# Fitting an antibody to a BolA family protein

This site poses a problem of mixed chemistry: charged side chains lie among nonpolar ones, across helices and loops. Covering a nonpolar group releases water favorably, while covering a charge is costly unless a polar partner replaces that water.

The target is a BolA family transcriptional regulator from Pseudomonadota, possibly a single domain, and the binder is an antibody Fv. All structures and outcomes here are computed, and none is measured.

Target sequence: MNNDKLISEVKELLSKRFNTTRIEIIDDSENHVGHSGNSGGAHLNLEIVSVDFEGLSRVERHKFIYKCLDGFIPVKIHALKVLALSPSEL

Starting Fv: VH: EVKLEESGGGLVQPGGSMKLSCATSGFDFDFFWIDWVRQSPEKGLEWVAEILNKDGNYATYYAESVKGRFTISRDDSKRRVYLQMNTLRAEDTGIYYCTGGQSKVRIFQYWGQGTLVTVSA VL: DVVMTQTPLSLPVSLGNQASISCRSSQSLLDSKGKSELHWYLQKPGQSPKLLIYKASIRYSGVPDRFSGSGSGTDFTLKISRVEAEDLGVYFCSQGLQRPVTFGSGTKLEIK

Computed backbone of the complex, before any changes:
């Protein structure tokens, strides 16, 4: 249940930092319950579309997003999968 | 909110020097290339210079008309970009804009208000 | 350098009517992914330019859908379906394919 608030906070932060047309976050935490070293942190799949990603490589986009979320990783967000797209790629 | 604010323009005699500054806020400066674009009645919009970010090794590029006379630089800790203009000529007169955005595709997303440079005796 | 040619240089239009602005490049603007690196800016009186359309046809955030861009390669068109007073100003095309970035001379949209 705590992940709904976390997801809202992450969406708010990303929307503030990026000029986005779409942000979708799927909570994948149930598929990772029982892993060795389970910390209780969230496992999230992020899809984000932003004009700020035009001309950036996927590595550069990941750096940009991870820098934006550095207050959440690795404790609150244990694992993050990112699909970062520009509008021209749709 | 993204903000770019140019300063340092004014009146200068031919052969003089001037340093423009661009203060930035509201975006991740470390990932953006920054450009200067100028505007005059005679030439319209004219790209002047570009400085890449750290991943681009802070490489600089200049329009042929200003090469050797102008120097672009950036200070990432202050989130500022500068344009040192030497050996100014009448044709350098115009409004100078600091631009930021996805410079790899050369889209100028964010523009400052501009600062006027007048080169006249 | 890539030369950008805009027509017309001045475009008087009645409010509510359609406006159409042409931009031609001296060479193809297609990138390796088949997208044209042609961008449109609007400069309203007393303001700096603002990005309007990029990659020929993609509206920038907050741009009304009465603005549309079309074309590919060397020939491009910006259309405004129903001109409003806030659309007045100078429209510039630019190419972003290669340095130096070059701009068209501008099209001044005015109410007749």
């Amino acid at each position: 249940m705590n992940n709904d608030k976390l997801i809202s906070e992450v969406k708010e932060l990303l929307s503030k930092r990026f000029n986005t047309t779409r942000i979708e976050i799927i909570d994948d935490s149930e598929n990772h319950v029982g892993h060795s070293g389970n910390s209780g942190g969230a496992h999230l799949n992020l899809e984000i579309v932003s004009v700020d990603f035009e001309g950036l490589s996927r590595v550069e986009r990941h750096k940009f997003i991870y820098k934006c979320l550095d207050g959440f990783i690795p404790v609150k967000i244990h694992a993050l999968k990112v699909l970062a797209l520009s509008p021209s790629e749709l | 909110e993204v903000k770019l604010e140019e300063s340092g323009g004014g009146l200068v005699q031919p052969g003089g020097s001037m340093k423009l500054s661009c203060a930035t806020s509201g975006f991740d400066f470390d990932f953006f290339w920054i450009d200067w674009v100028r505007q005059s009645p005679e030439k319209g919009l004219e790209w002047v210079a570009e400085i890449l970010n750290k991943d681009g090794n802070y490489a600089t590029y200049y329009a042929e008309s200003v090469k050797g006379r102008f120097t672009i630089s950036r200070d990432d800790s202050k989130r500022r970009v500068y344009l040192q203009m030497n050996t100014l000529r009448a044709e350098d007169t115009g409004i100078y804009y600091c631009t930021g955005g996805q410079s790899k595709v050369r889209i100028f997303q964010y523009w400052g208000q501009g600062t006027l440079v007048t080169v006249s005796a | 350098d890539v030369v950008m040619t805009q027509t017309p240089l001045s475009l008087p239009v009645s409010l509510g009517n359609q406006a159409s602005i042409s931009c031609r490049s001296s060479q193809s603007l297609l990138d390796s992914k088949g997208k044209s690196e042609l961008h449109w800016y609007l400069q309203k009186p007393g303001q700096s330019p603002k990005l309007l359309i990029y990659k020929a046809s993609i509206r920038y955030s907050g741009v009304p859908d009465r603005f549309s861009g079309s074309g590919s390669g060397t020939d491009f068109t910006l259309k405004i379906s129903r001109v409003e007073a806030e659309d007045l100003g100078v429209y510039f095309c630019s190419q972003g394919l290669q340095r130096p970035v070059t701009f068209g001379s501008g099209t001044k949209l005015e109410i007749k």

Numbering runs sequentially along each chain, with no antibody scheme. Binder residues are marked VH or VL, and unmarked residues are the target's. Each step is compared with the parent sequence, the best design so far, and its substitutions are dropped unless stated otherwise.

## Step 1: VH F31A and F32W

In CDR-H1, VH F31 rests against K63, F64 and K67, and VH F32 meets F64. What happens when one shrinks and the other grows?

Result: The pair is predicted to diminish binding sharply, and no reliable pose emerges. Lost nonpolar surface or crowding could be responsible.

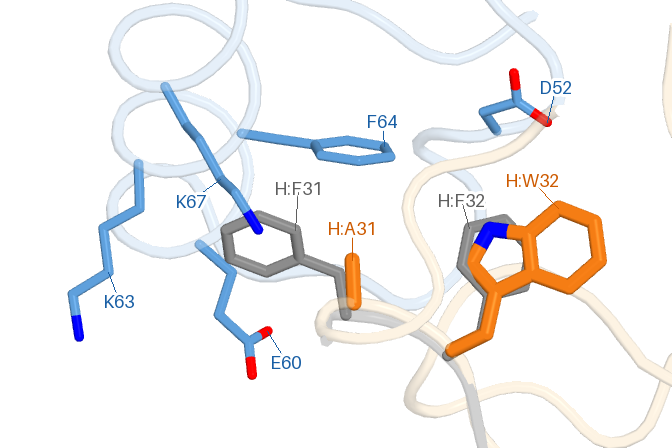
VH F31A and F32W are overlaid on the parent pose near K63, F64 and K67, with old side chains gray, new ones orange and target residues blue. Dashes in these pictures mark polar contacts in a single prediction; the discussion ignores those that don't recur across predictions.

## Step 2: VH F31N and V105T

VH F31 covers helical F64, while VH V105 in CDR-H3 touches loop residue E54. How do polar replacements fare?

Result: This is a much poorer predicted binder, with uncertain placement. Either substitution may weaken nonpolar packing.

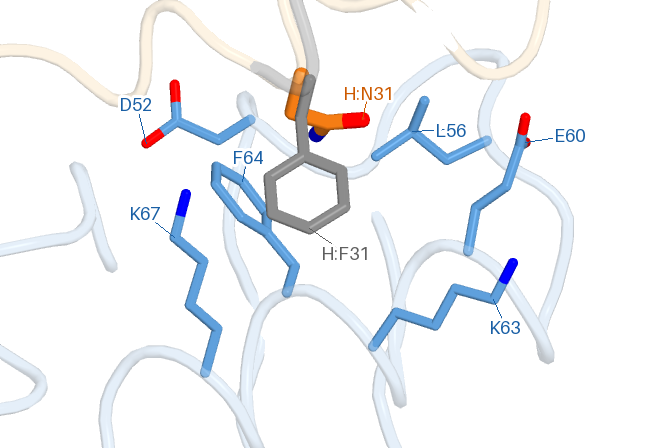
VH F31N is overlaid on the parent pose near K63, F64 and K67.

## Step 3: VH F31L and VL Y60L

VH F31 spans K63, F64 and K67. VL Y60, in CDR-L2, touches V51 and hydrogen-bonds to N19. What does leucine do at both positions?

Result: Predicted binding is about unchanged. VH L31 retains only F64, and VL L60 only V51. VH Y110 gains a hydrogen bond to D52, while the VL K55 salt bridge to E54 and VL S61 bond to N19 disappear. Leucine apparently preserves the packing that matters.

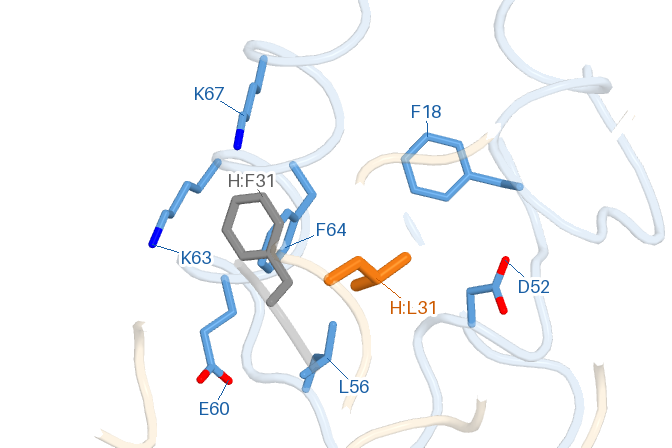
VH F31L is shown with K63, F64 and K67.

## Step 4: VH V105P and Y110D

VH V105 contacts E54, and VH Y110 only grazes N19 and D52. How does CDR-H3 respond to proline and aspartate?

Result: The modelled interface deteriorates greatly, leaving no dependable pose. Proline may distort the loop, or the new acid may repel D52.

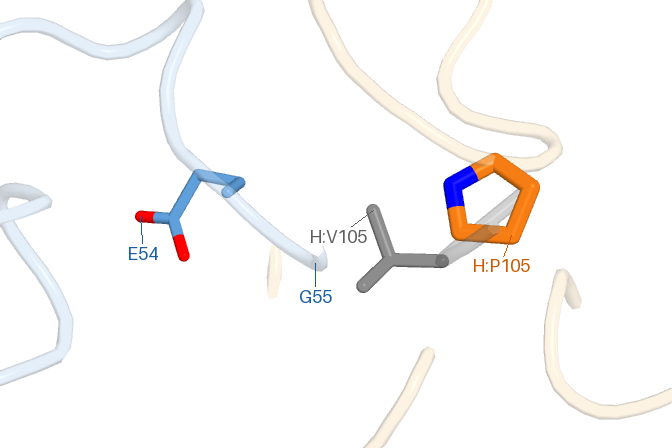
VH V105P is shown with E54 and G55.

## Step 5: VH F31Q

The VH F31 ring lies against F64 and its neighboring lysines. What does a flexible amide do here?

Result: Glutamine alone is predicted to impair binding severely. No pose is trustworthy, but a polar tip plausibly makes a poor cover for F64.

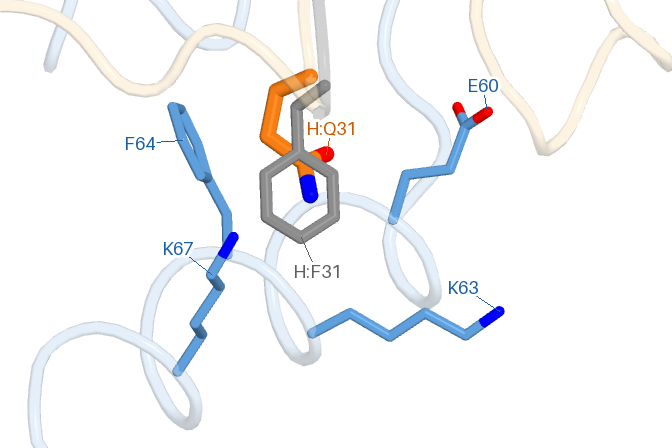
VH F31Q is overlaid on the parent pose near K63, F64 and K67.

## Step 6: VL Y54F

Framework residue VL Y54 contacts V51 and E54, hydrogen-bonding to the latter. How much does its hydroxyl matter?

Result: Predicted binding holds roughly level. Phenylalanine loses the bond, keeps the packing and also reaches P87, so the hydroxyl seems dispensable.

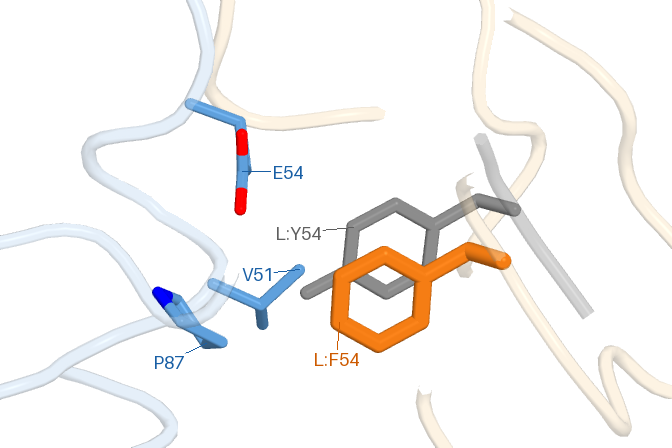
VL Y54F is shown with V51, E54 and P87.

## Step 7: VH F31T

VH F31 reaches K63, F64 and K67. What follows from a short, branched replacement?

Result: Threonine gives a far poorer predicted binder that cannot be placed reliably. Among the replacements tried, only the variant with leucine holds up, suggesting a need for nonpolar bulk.

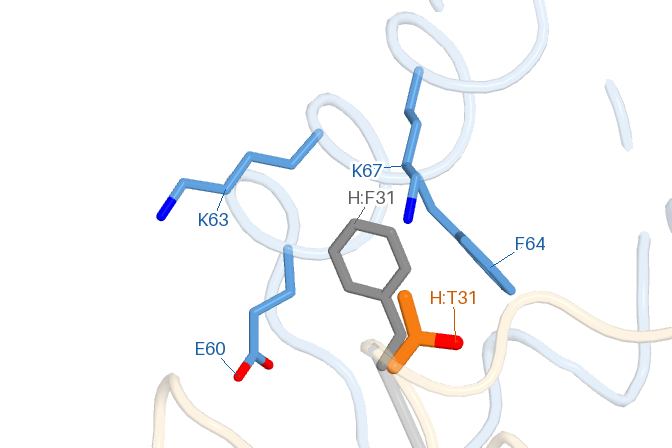
VH F31T is overlaid on the parent pose near K63, F64 and K67.

## Step 8: VH D30T and V105T

VH D30 forms a salt bridge with K67, and VH V105 leans on E54. How does threonine fare at both?

Result: The modelled interface deteriorates markedly, with no settled pose. Losing the charge pair may hurt, but VH V105T also appears in step 2 and could contribute.

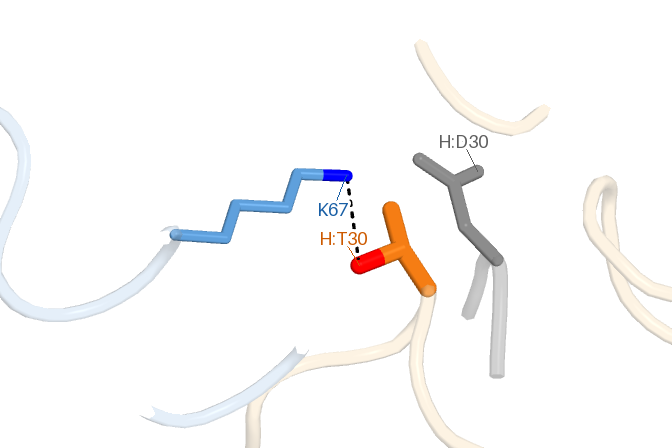
VH D30T is shown with K67.

## Step 9: VH D55G and VL Y54I

VH D55 in CDR-H2 pairs with K63, while VL Y54 meets V51 and E54. What is the effect of replacing both acid and ring?

Result: The combination is predicted to diminish binding, and its pose is doubtful. Either the missing salt bridge or isoleucine's different shape might explain this.

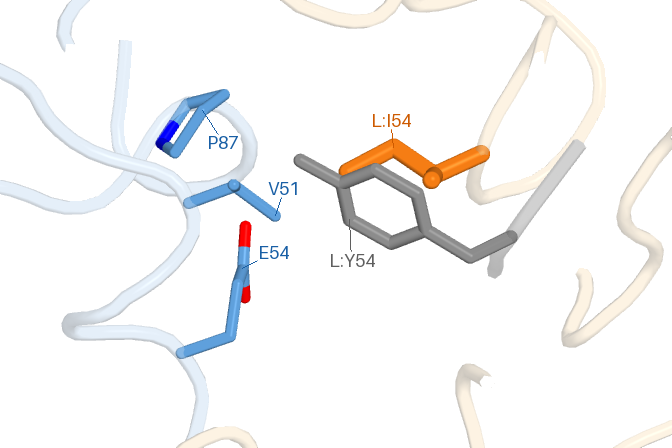
VL Y54I is shown with V51, E54 and P87.

## Step 10: VH Q109H

VH Q109 in CDR-H3 touches V51 and hydrogen-bonds to D52. What changes with histidine?

Result: The variant is a poorer predicted binder, without a convincing pose. A rigid ring may fail to reproduce glutamine's reach and bonding angle.

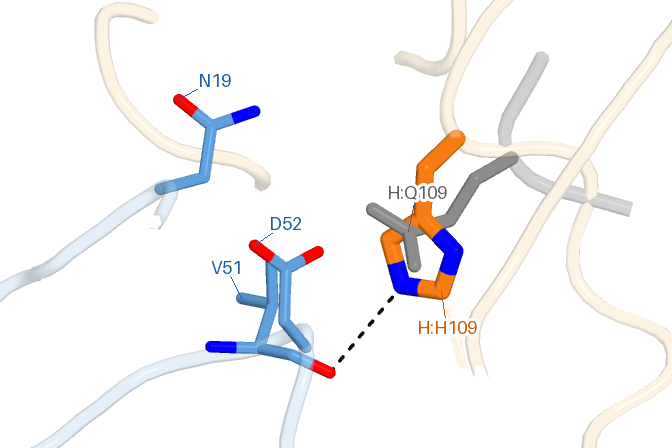
VH Q109H is shown with N19, V51 and D52.

## Step 11: VH D28W

VH D28 in CDR-H1 makes a salt bridge with R17. What comes of trading it for a large aromatic?

Result: Tryptophan is predicted to boost binding and enters the parent sequence. It lies against R17, F18, F64, K67 and C68, and this broad packing probably outweighs the lost charge pair. VH Q102 and VH Q109 gain hydrogen bonds to the E54 backbone and N19, respectively, while VL K55 leaves S88.

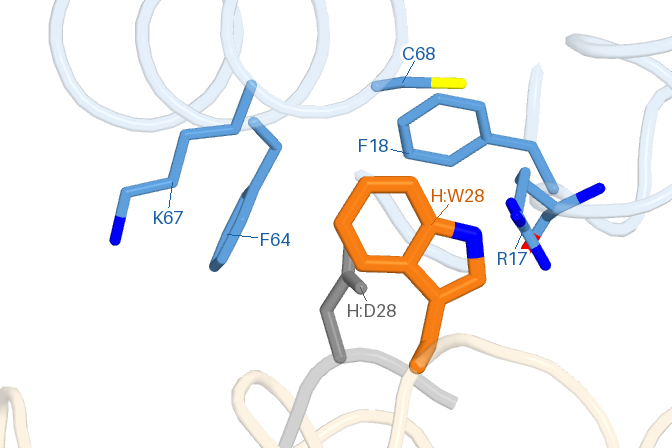
VH D28W is shown with R17, F18, F64, K67 and C68.

## Step 12: VH K104T and V105K

VH K104 contacts G55 and L56 and pairs with E60, while VH V105 touches E54. What if the lysine moves one position along?

Result: The shift is predicted to impair binding greatly, and placement becomes uncertain. The charge may need to face E60, though losing valine could also matter.

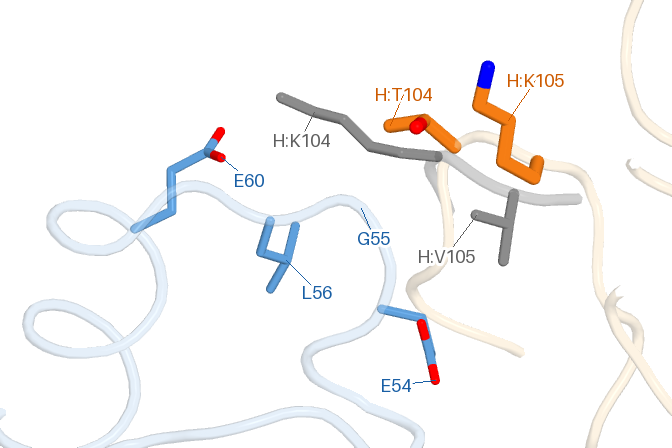
VH K104T and V105K are overlaid on the parent pose near E54, G55, L56 and E60.

## Step 13: VH D30E and Q102I

VH D30 now lacks a consistent partner. VH Q102 in CDR-H3 touches D52 and E54, bonding to the latter's backbone. How do a longer acid and a nonpolar branch fare?

Result: The modelled interface improves, and both substitutions carry forward. VH E30 remains unpartnered, while VH I102 meets F18, D52 and F64. VH S103 now touches D52, and it and VH K104 bond to the E54 backbone, though VH Q109 releases N19. Covering the phenylalanines may help, but neither substitution is tested alone.

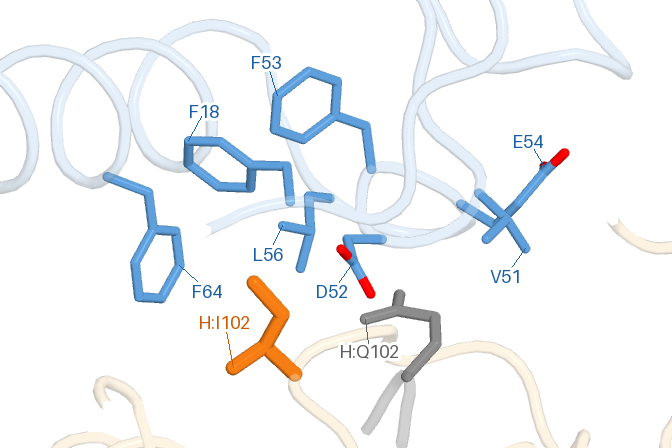
VH Q102I is shown with F18, D52, E54 and F64.

## Step 14: VH Q109Y and VL I58S

VH Q109 rests on V51, and VL I58 in CDR-L2 covers P87 and S88. What happens when the first grows and the second shrinks?

Result: This is a much poorer predicted binder, lacking a credible pose. Tyrosine may crowd V51, or serine may leave P87 exposed.

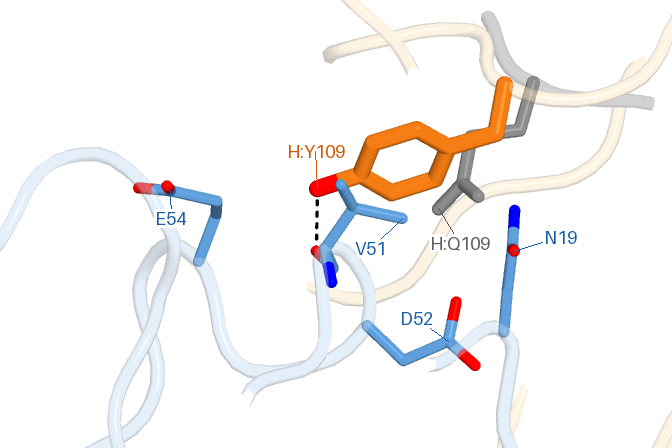
VH Q109Y is shown with N19, V51 and D52.

## Step 15: VH F27Y and Y110N

VH F27 in CDR-H1 contacts R17, while VH Y110 brushes N19 and D52. What do these more polar replacements bring?

Result: Together they are predicted to improve binding and join the parent sequence. VH Y27 still meets R17, VH N110 has no consistent partner, and VL Y54 loses a contact with P87. These contacts do not explain the gain.

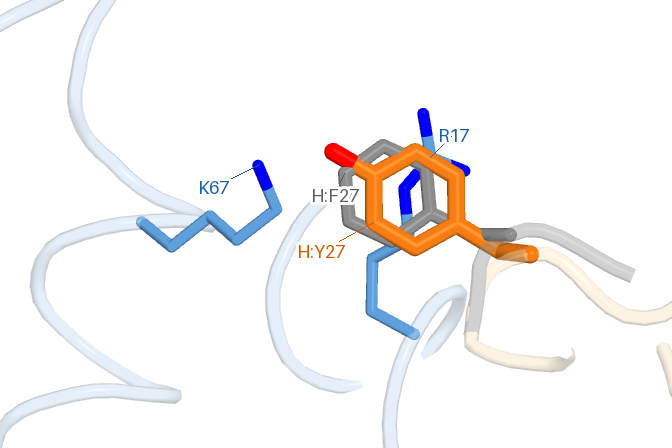
VH F27Y is shown with R17 and K67.

## Step 16: VH W28D

VH W28 touches R17, F18, F64, K67 and C68 and hydrogen-bonds to the R17 backbone. How does the original aspartate fare in this setting?

Result: The modelled interface deteriorates, so tryptophan stays. Aspartate merely grazes K67, and VL K55 loses its salt bridge to E54. Regained contacts of VH F31 and VH D55 with K63, and VL Y54 with P87, apparently cannot replace the ring's packing.

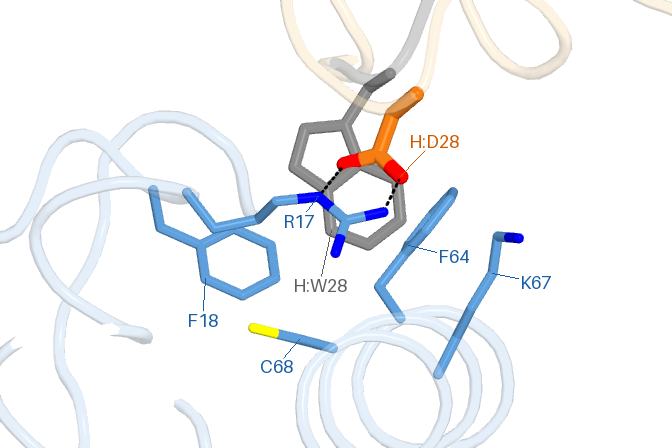
VH W28D is shown with R17, F18, F64, K67 and C68.

## The final design

The best design, from step 15, carries VH F27Y, D28W, D30E, Q102I and Y110N. It is a far better predicted binder than the starting Fv, with a confidently modelled interface.

Final Fv: VH: EVKLEESGGGLVQPGGSMKLSCATSGYWFEFFWIDWVRQSPEKGLEWVAEILNKDGNYATYYAESVKGRFTISRDDSKRRVYLQMNTLRAEDTGIYYCTGGISKVRIFQNWGQGTLVTVSA VL: DVVMTQTPLSLPVSLGNQASISCRSSQSLLDSKGKSELHWYLQKPGQSPKLLIYKASIRYSGVPDRFSGSGSGTDFTLKISRVEAEDLGVYFCSQGLQRPVTFGSGTKLEIK

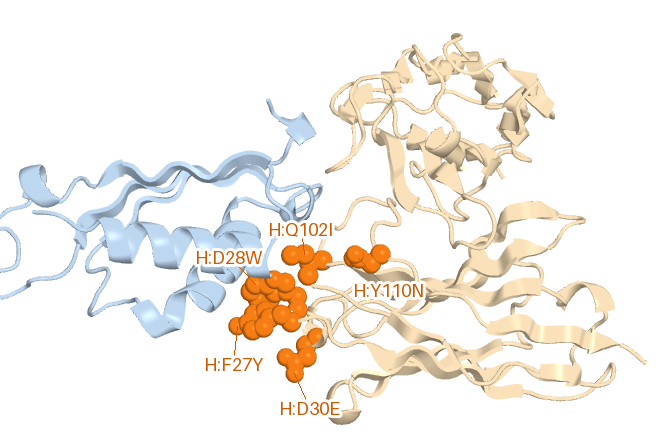
The final complex shows the target in pale blue and the binder in pale orange, with side chains that differ from the start as orange spheres.

## What this target wants

The predictions favor nonpolar cover around F18 and F64. Single substitutions best support a large aromatic at VH 28 and nonpolar bulk at VH 31, while isoleucine at VH 102 helps cover the same patch.

Along the V51 to E60 stretch, they favor keeping VH Q109 for D52, VH K104 for E60 and VH V105 against E54, with VH S103 and VH K104 bonding to the E54 backbone. VL 54 accepts tyrosine or phenylalanine. VL K55 pairs with E54, VL I58 covers P87, and VL Y60 and VL S61 bond to N19, although their individual importance is untested.

The models disfavor aspartate at VH 28, small or polar residues at VH 31 and histidine at VH 109. Changes to VH 104 and VH 105 also warrant caution, though that evidence comes only from paired substitutions.